The target was DNA-directed RNA polymerase subunit beta from Nocardia, possibly a single domain of it: MAGVASTDESCRNPRRRRRDPRHLGSRTATEGYRTVGIAFSSDTVITRCDFYRRCGLPAEIDPSGELITFRTGNIGAITVPSALAAQVRLHLRDRGIDGGPIISHLRSKRWTFVVIPGVPDQWQLEGELFRLNVSVAGAGAEIALPAPTPASAAVRCWVQGPAGRSWPSGATVIEALRSCRSKAAWVIE

The starting binder was a 123-residue nanobody (VHH): EVQLLESGGGEVQPGGSLRLSCAASGFTFSSYDMSWYRQAPGKQREWVSTITYKGYAFYAESVKGRFTISRDNAKNTLYLQMSSLRAEDTAVYYCAKPKSAFNYVFFGEDLYWGQGTLVTVKP

Structure prediction before any mutation:
Amino acid sequence: MAGVASTDESCRNPRRRRRDPRHLGSRTATEGYRTVGIAFSSDTVITRCDFYRRCGLPAEIDPSGELITFRTGNIGAITVPSALAAQVRLHLRDRGIDGGPIISHLRSKRWTFVVIPGVPDQWQLEGELFRLNVSVAGAGAEIALPAPTPASAAVRCWVQGPAGRSWPSGATVIEALRSCRSKAAWVIE
Amino acid sequence: EVQLLESGGGEVQPGGSLRLSCAASGFTFSSYDMSWYRQAPGKQREWVSTITYKGYAFYAESVKGRFTISRDNAKNTLYLQMSSLRAEDTAVYYCAKPKSAFNYVFFGEDLYWGQGTLVTVKP
Repeated sequence: MAGVASTDESCRNPRRRRRDPRHLGSRTATEGYRTVGIAFSSDTVITRCDFYRRCGLPAEIDPSGELITFRTGNIGAITVPSALAAQVRLHLRDRGIDGGPIISHLRSKRWTFVVIPGVPDQWQLEGELFRLNVSVAGAGAEIALPAPTPASAAVRCWVQGPAGRSWPSGATVIEALRSCRSKAAWVIE
Repeated sequence: EVQLLESGGGEVQPGGSLRLSCAASGFTFSSYDMSWYRQAPGKQREWVSTITYKGYAFYAESVKGRFTISRDNAKNTLYLQMSSLRAEDTAVYYCAKPKSAFNYVFFGEDLYWGQGTLVTVKP
């Protein structure tokens, strides 16, 4: 009756499976996490990293074998406090814009938007972002991705997974963030 | 491996100045925001200053106007110029780099730390 326990690292902690059986754009054989009935024997650090690479993330496994990371360059990252990030996500959704892959960092209460690079280079913007506790990763920086280990699940999960996404530009995310800030006029600068 | 080696600490009179350095290796220094933290005996580490990879500087209110953070990407070195030092500035000063590639500059748990350099401001 109950489905297989879901391990998709969405920002919840259920053991009960309730996987809907849609055929995703990902592989169907043994890899798709949350793919019904067989998924869980194939969800290792190695297979998860391969899955991320197929999603367009240049994922690598770090020397410890426990972290999955990608290095920014052709792919960017913008990290935003979770309350503001949730508003940004809704703002984009309301305008028909996919927010792309979004990681939740549970200890720091921040979300990372995975983006196409293109954040405007404006020094006034830098002060604004720092006061909002918003970080734009520099080129060559390493970004941690959720991995299928208990240690990773304790600190990172997907708000929006990487499969089947249209990725926003960094400029689009920044514009949405500034719009959300303006609408919350009681938030100090 | 990430290595951060602070130097330049010492004893100084109130109102004096010191310049701290942090030699960094094992990562692409120019790609990361870098920070200074400090820890007085018996207290939690507290944030002092951050310089972004683009060179924009930010300061804790308690040190604003007295401390200047800078970086030299050619030398992989982070600096903290401290002036108008006060007794409450006495602490071990730590250079810090985010552990993962996104910048947790305000969250100490996800940082690489140096071994620290002691600054003592004596009456």

Numbering ran sequentially along each chain, not by an antibody scheme. All structures and binding effects were computed with a model, not measured.

At the starting site, the binder's CDR1 loop lay along target Ala139 to Glu142, and CDR2 covered a target helix bearing Trp123, Glu126 and Phe130. CDR3 paired with the backbone of target Glu142 and reached target His105, Ser108 and Asn133. Each mutant was made from the current lead and compared with it, beginning with this design.

With Phe102 to His and Asp110 to Asn in place, the binder was predicted to underperform the current lead. In CDR3, Phe102 had rested against target Thr79 and His105, while Asp110 had no steady partner. The mutant could not be placed reliably on the target, so contacts did not explain the loss, and neither swap could be singled out.

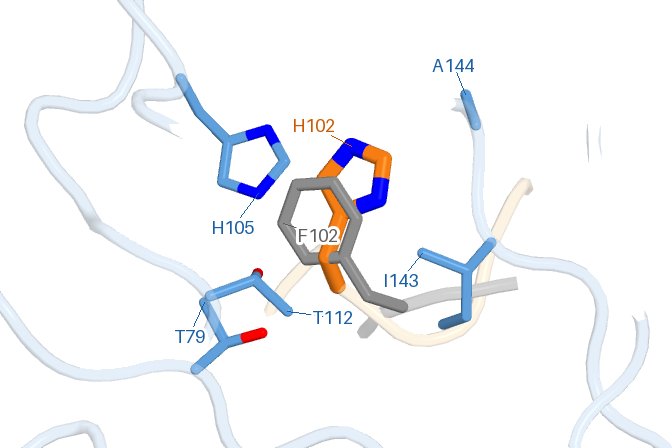
Phe102 to His, with the old side chain in gray, the new one in orange and target residues, including Thr79 and His105, in blue. These views use one predicted model apiece and draw its polar contacts as dashes; the description keeps to bonds found in a majority of the models.

Following Tyr53 to Ile and Ser100 to Arg, the complex was predicted to be less stable. Tyr53 in CDR2 had lain against target Gly138, and Ser100 in CDR3 had only grazed target Glu142 and Ala144. No dependable binding geometry emerged. Losing a flat ring or having to fit a long, charged side chain could each have been responsible.

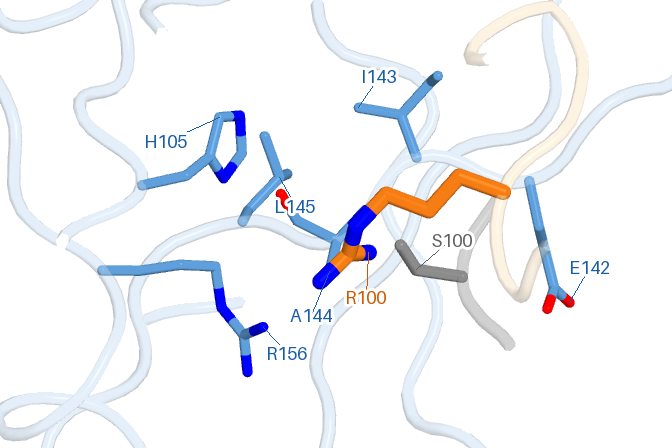
Ser100 to Arg, laid onto the earlier design's pose, near target Glu142, Ala144 and Arg156.

In the mutant carrying Ser31 to Asn and Phe106 to Trp, predicted recognition of the target was poorer. Ser31 in CDR1 had hydrogen-bonded to the backbone of target Ala139 and touched Gly140, while Phe106 in CDR3 had met target Asn133. Both swaps added bulk, but the mutant's position was too uncertain to show whether crowding mattered.

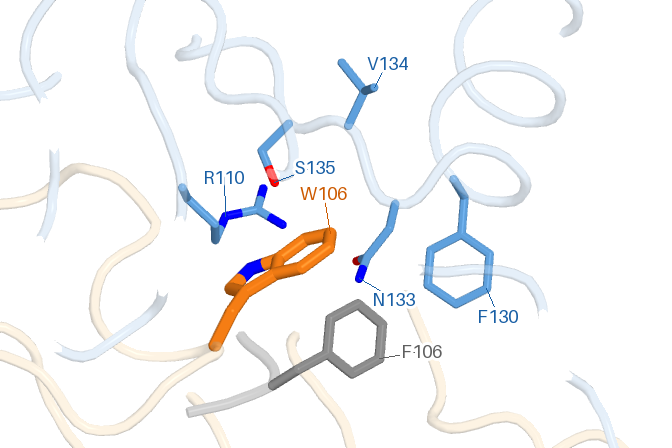
Phe106 to Trp, with target Arg110, Phe130 and Asn133.

The change of Phe102 to Asn tightened the binder's predicted hold, and this mutant became the current lead. Asn102 gave up the ring's contact with target Thr79, kept His105, and fitted against Thr112, Ile143 and Ala144, hydrogen-bonding to the Ala144 backbone. A compact amide probably suited this exposed backbone better than a phenyl ring did. The binder also shifted, bringing its Ser100 against target Ile143 and Ala144 while shedding some other contacts, including that of framework Trp47 with target Phe130.

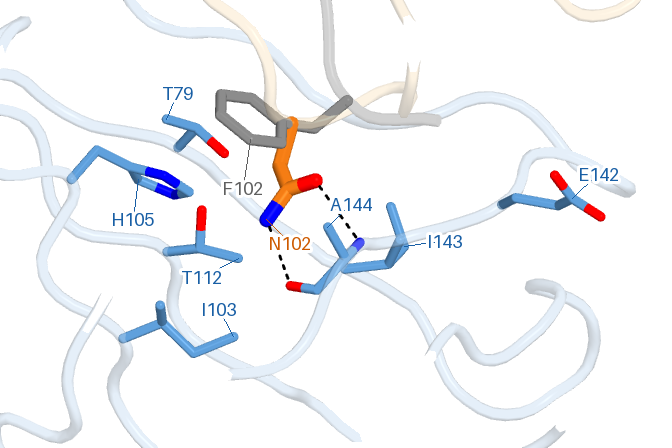
Phe102 to Asn, among target Thr79, His105, Thr112, Ile143 and Ala144.

Asn103 to Gln gave what was predicted to be a poorer binder than the current lead. Asn103 in CDR3 had no consistent contact, and the longer Gln merely brushed target Arg110. Binder Asn102 lost its packing against target Ala144, and binder Tyr104 and Phe107 left target Ser108. This suggested a disturbed loop, which new CDR2 contacts with the target helix did not offset.

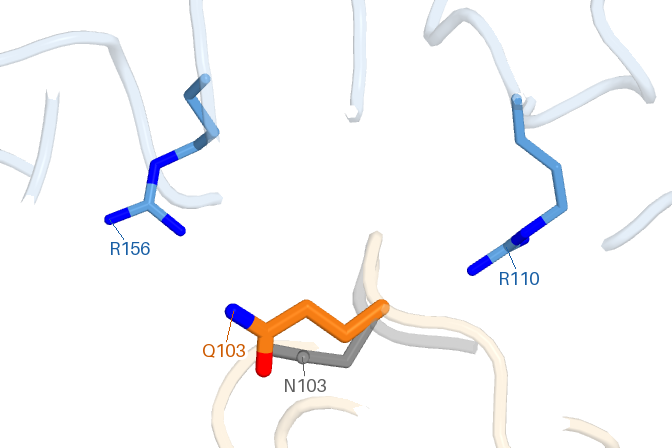
Asn103 to Gln, with target Arg110 and Arg156.

With Tyr53 to Glu and Phe58 to Leu in place, the binder fell far below the current lead in the predictions. These CDR2 rings had covered target Gly138 and Phe130, respectively, and the mutant had no trustworthy placement. Lost aromatic surface or a new negative charge near target Asp121 and Glu126 might have hurt, but the swaps were not separated.

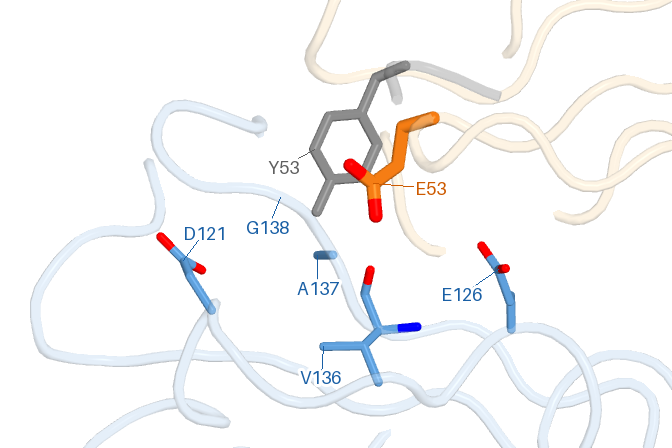
Tyr53 to Glu, near target Asp121, Glu126, Ala137 and Gly138.

Following Tyr56 to Arg, the modelled complex was about equally stable, and the swap was not kept. In the current lead, CDR2 residue Tyr56 touched target Gly127. Arg instead ran along target Trp123 and Glu126 and hydrogen-bonded to the Trp123 backbone. Those gains may have been balanced by losses in CDR3, including a salt bridge from binder Asp110 to target Arg156.

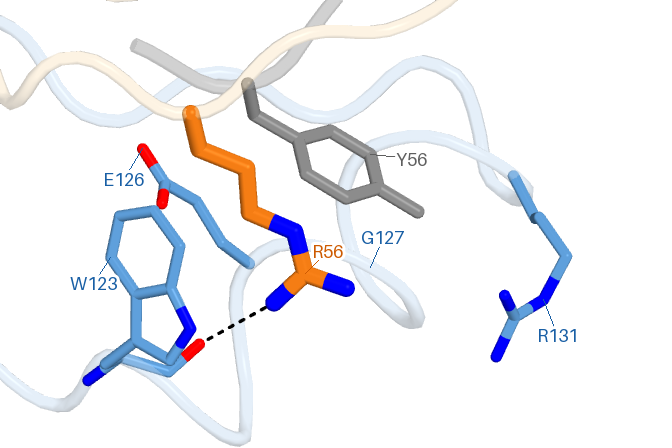
Tyr56 to Arg, beside target Trp123, Glu126 and Gly127.

In the mutant combining Ser31 to Asn with Phe107 to Asn, computed recognition was poorer. Binder Ser31 had bonded to the backbone of target Ala139, and Phe107 in CDR3 had leaned on target Ser108. The new contacts could not be established. Asn31 had now appeared in two losing mutants, but always with another swap, so its own effect remained unknown.

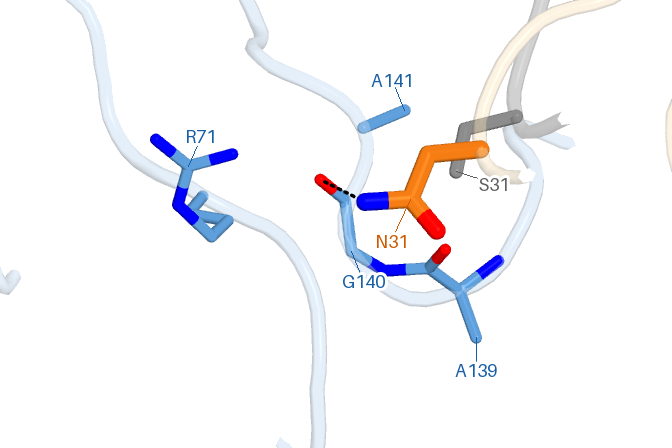
Ser31 to Asn, with target Ala139, Gly140 and Ala141.

The change of Asp110 to Gly left the predicted hold neither tighter nor looser, and the current lead stayed. Removing this side chain ended its salt bridge to target Arg156, and binder Glu109 also lost its bridge to target Arg107. These charge pairs apparently contributed little overall, as is common where water competes for them.

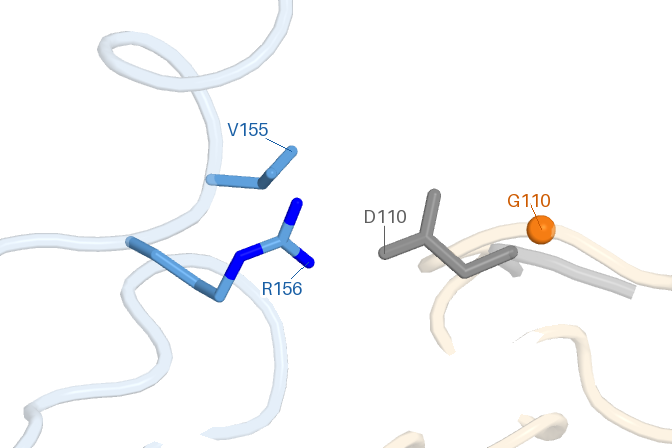
Asp110 to Gly, with target Val155 and Arg156.

Ser100 to Tyr together with Asp110 to Asn gave a binder expected to be far better, and it became the current lead. Where Ser100 had touched target Ile143 and Ala144, Tyr100 spread across Leu67, Thr69, Glu142 and Ala144. Binder Ala101 also gained contact with target Ala137, and binder Phe107 with target Arg107. Asn110 lost the bridge to target Arg156 and found no steady replacement. A ring covering a partly nonpolar patch was the likelier source of the gain, although neither swap was tested alone.

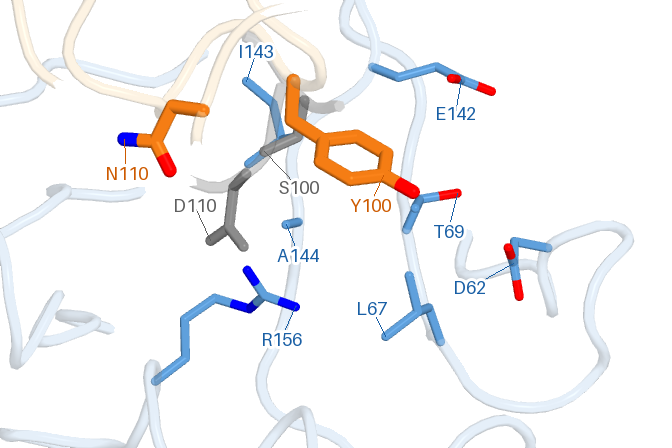
Ser100 to Tyr and Asp110 to Asn, with target Leu67, Thr69, Glu142, Ala144 and Arg156.

With Tyr53 to His and Asn103 to Thr in place, the binder was predicted to trail the current lead by a wide margin. Binder Tyr53 had lain over target Ala137 and Gly138, whereas binder Asn103 had no regular partner. The mutant's orientation was unresolved. The smaller, more polar His may have covered that target loop poorly, or the branched Thr may have altered CDR3.

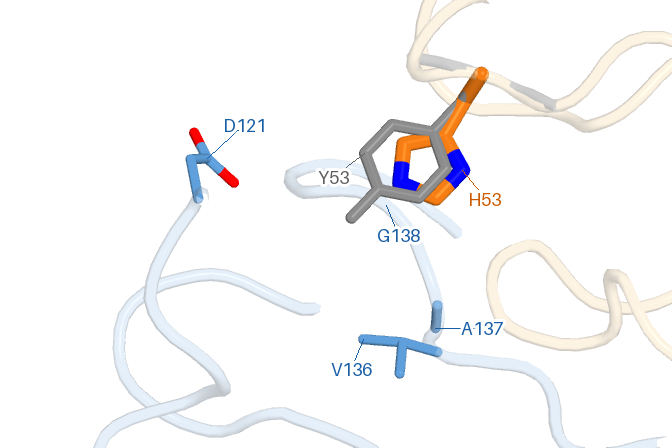
Tyr53 to His, laid onto the earlier design's pose, near target Val136, Ala137 and Gly138.

Following Thr52 to Asn and Tyr53 to His, the complex was computed to be far less stable. Thr52 in CDR2 had only skimmed target Glu126, next to where binder Tyr53 covered target Ala137 and Gly138. Again no reliable arrangement was found. Sharing His53 with the previous mutant made that swap the main suspect, without proving it.

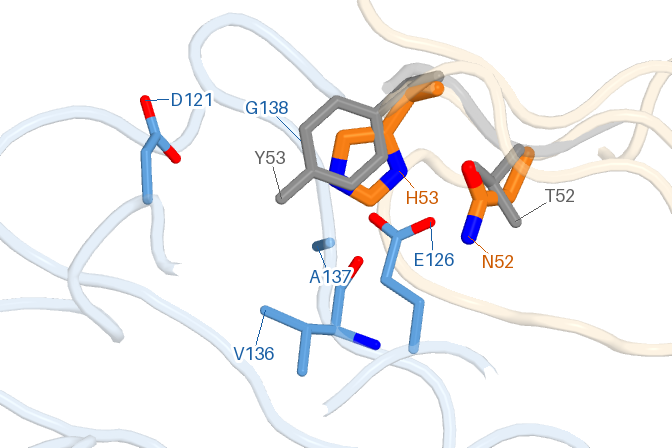
Thr52 to Asn and Tyr53 to His, laid onto the earlier design's pose, with target Glu126, Ala137 and Gly138.

In the Tyr104 to Gln mutant, modelled recognition of the target was poorer. Tyr104 in CDR3 had nestled against target Ser108, Arg110 and Asn133, with a hydrogen bond to Asn133. Gln touched only target Ser135, and binder Tyr100 slipped off target Leu67. The flexible amide seemed unable to span the surface that the ring had covered.

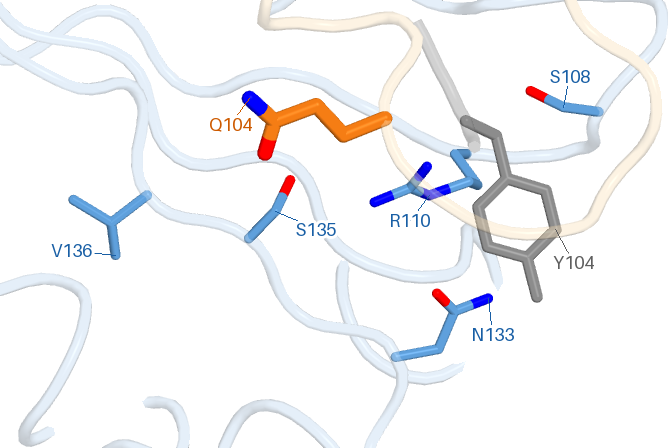
Tyr104 to Gln, among target Ser108, Arg110, Asn133 and Ser135.

The change of Thr52 to Asn, made alone, tightened the predicted hold and was carried forward into the current lead. Thr52 had scarcely reached target Glu126, but Asn hydrogen-bonded to it, plausibly because its donor group extends farther from the backbone. Binder Phe58 lost contact with target Gly127 along the way. The result also pointed more firmly to His53 as the liability when the two swaps were paired.

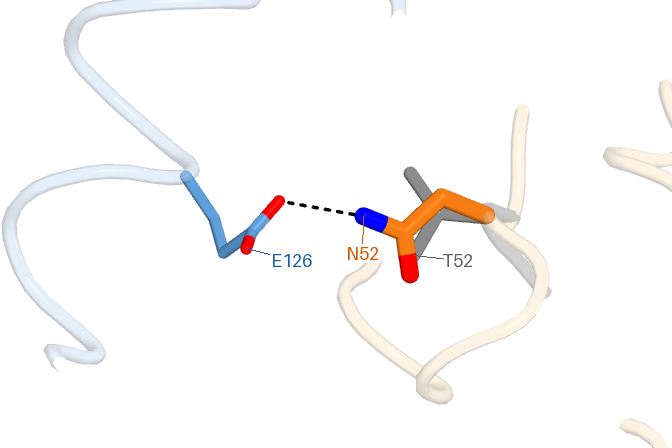
Thr52 to Asn, beside target Glu126.

Tyr104 to Gln, now on the lead carrying Asn52, again gave a binder predicted to be poorer. The ring's packing against target Ser108, Arg110 and Asn133 dwindled to glancing contact with Ser108 and Arg110, and binder Phe107 parted from target Arg107. In both backgrounds another CDR3 contact had gone with the ring, suggesting that Tyr104 also helped seat the loop.

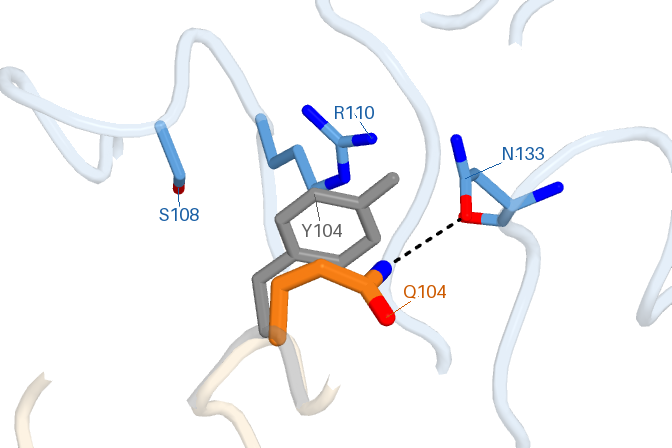
Tyr104 to Gln, with target Ser108, Arg110 and Asn133.

With Phe58 to Tyr in place, the binder was predicted to underperform the current lead. Phe58 had pressed against target Glu126 and Phe130. Tyr kept the Phe130 contact and traded packing against Glu126 for a hydrogen bond to its backbone, while binder Trp47 came away from target Phe130. The bond perhaps did not repay the lost packing and the cost of stripping water from a hydroxyl.

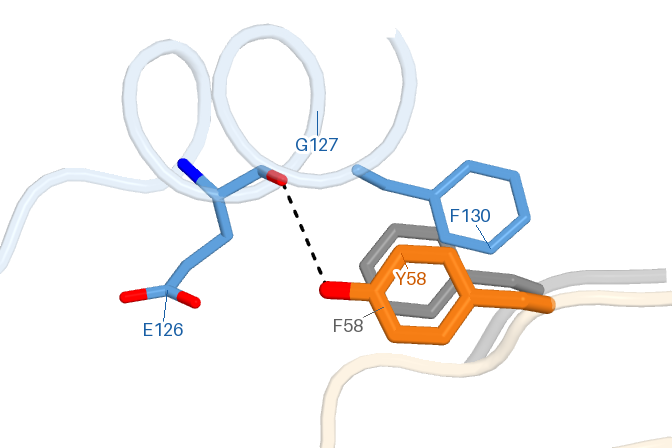
Phe58 to Tyr, beside target Glu126, Gly127 and Phe130.

The best design overall carried Thr52 to Asn, Ser100 to Tyr, Phe102 to Asn and Asp110 to Asn, had a confidently modelled interface, and was predicted to bind far better than the start: EVQLLESGGGEVQPGGSLRLSCAASGFTFSSYDMSWYRQAPGKQREWVSTINYKGYAFYAESVKGRFTISRDNAKNTLYLQMSSLRAEDTAVYYCAKPKYANNYVFFGENLYWGQGTLVTVKP

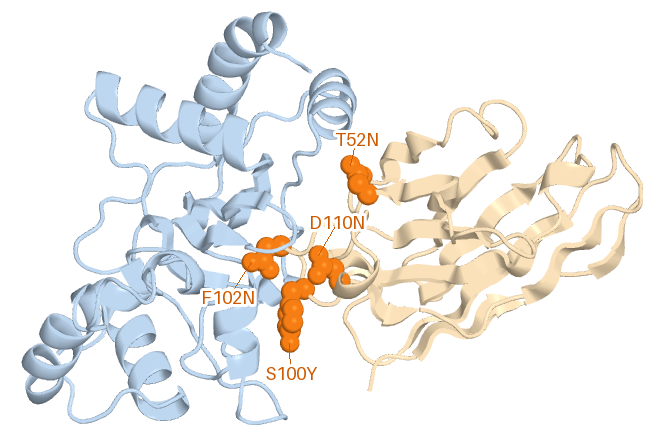
The whole final complex, with the target in pale blue, the binder in pale orange and side chains that differ from the start as orange spheres.

Taken together, the predictions favored a CDR3 fitted closely to the target strand from Glu142 to Ala144. That meant Tyr at binder position 100 reaching target Leu67 and Thr69, backbone pairing through binder Ala101, and a compact Asn at 102 bonding to the target backbone. Binder position 104 did better with a ring against target Ser108, Arg110 and Asn133. In CDR2, the favored set was Asn52 as a donor to target Glu126, Phe58 against target Phe130 and, judging only from paired swaps, Tyr53 over target Ala137 and Gly138. Binder Ser31 and Tyr32 bonded to the target backbone, and binder Lys54 formed a salt bridge with target Glu126, though their individual worth was untested.

The predictions tolerated Arg at binder position 56 and loss of the charge at 110. They disfavored Gln at 103 or 104, an added hydroxyl at 58, and every mutant that replaced Tyr53. New hydrogen bonds tended to be favored where the surrounding packing was largely kept or extended, and disfavored where they came at its expense.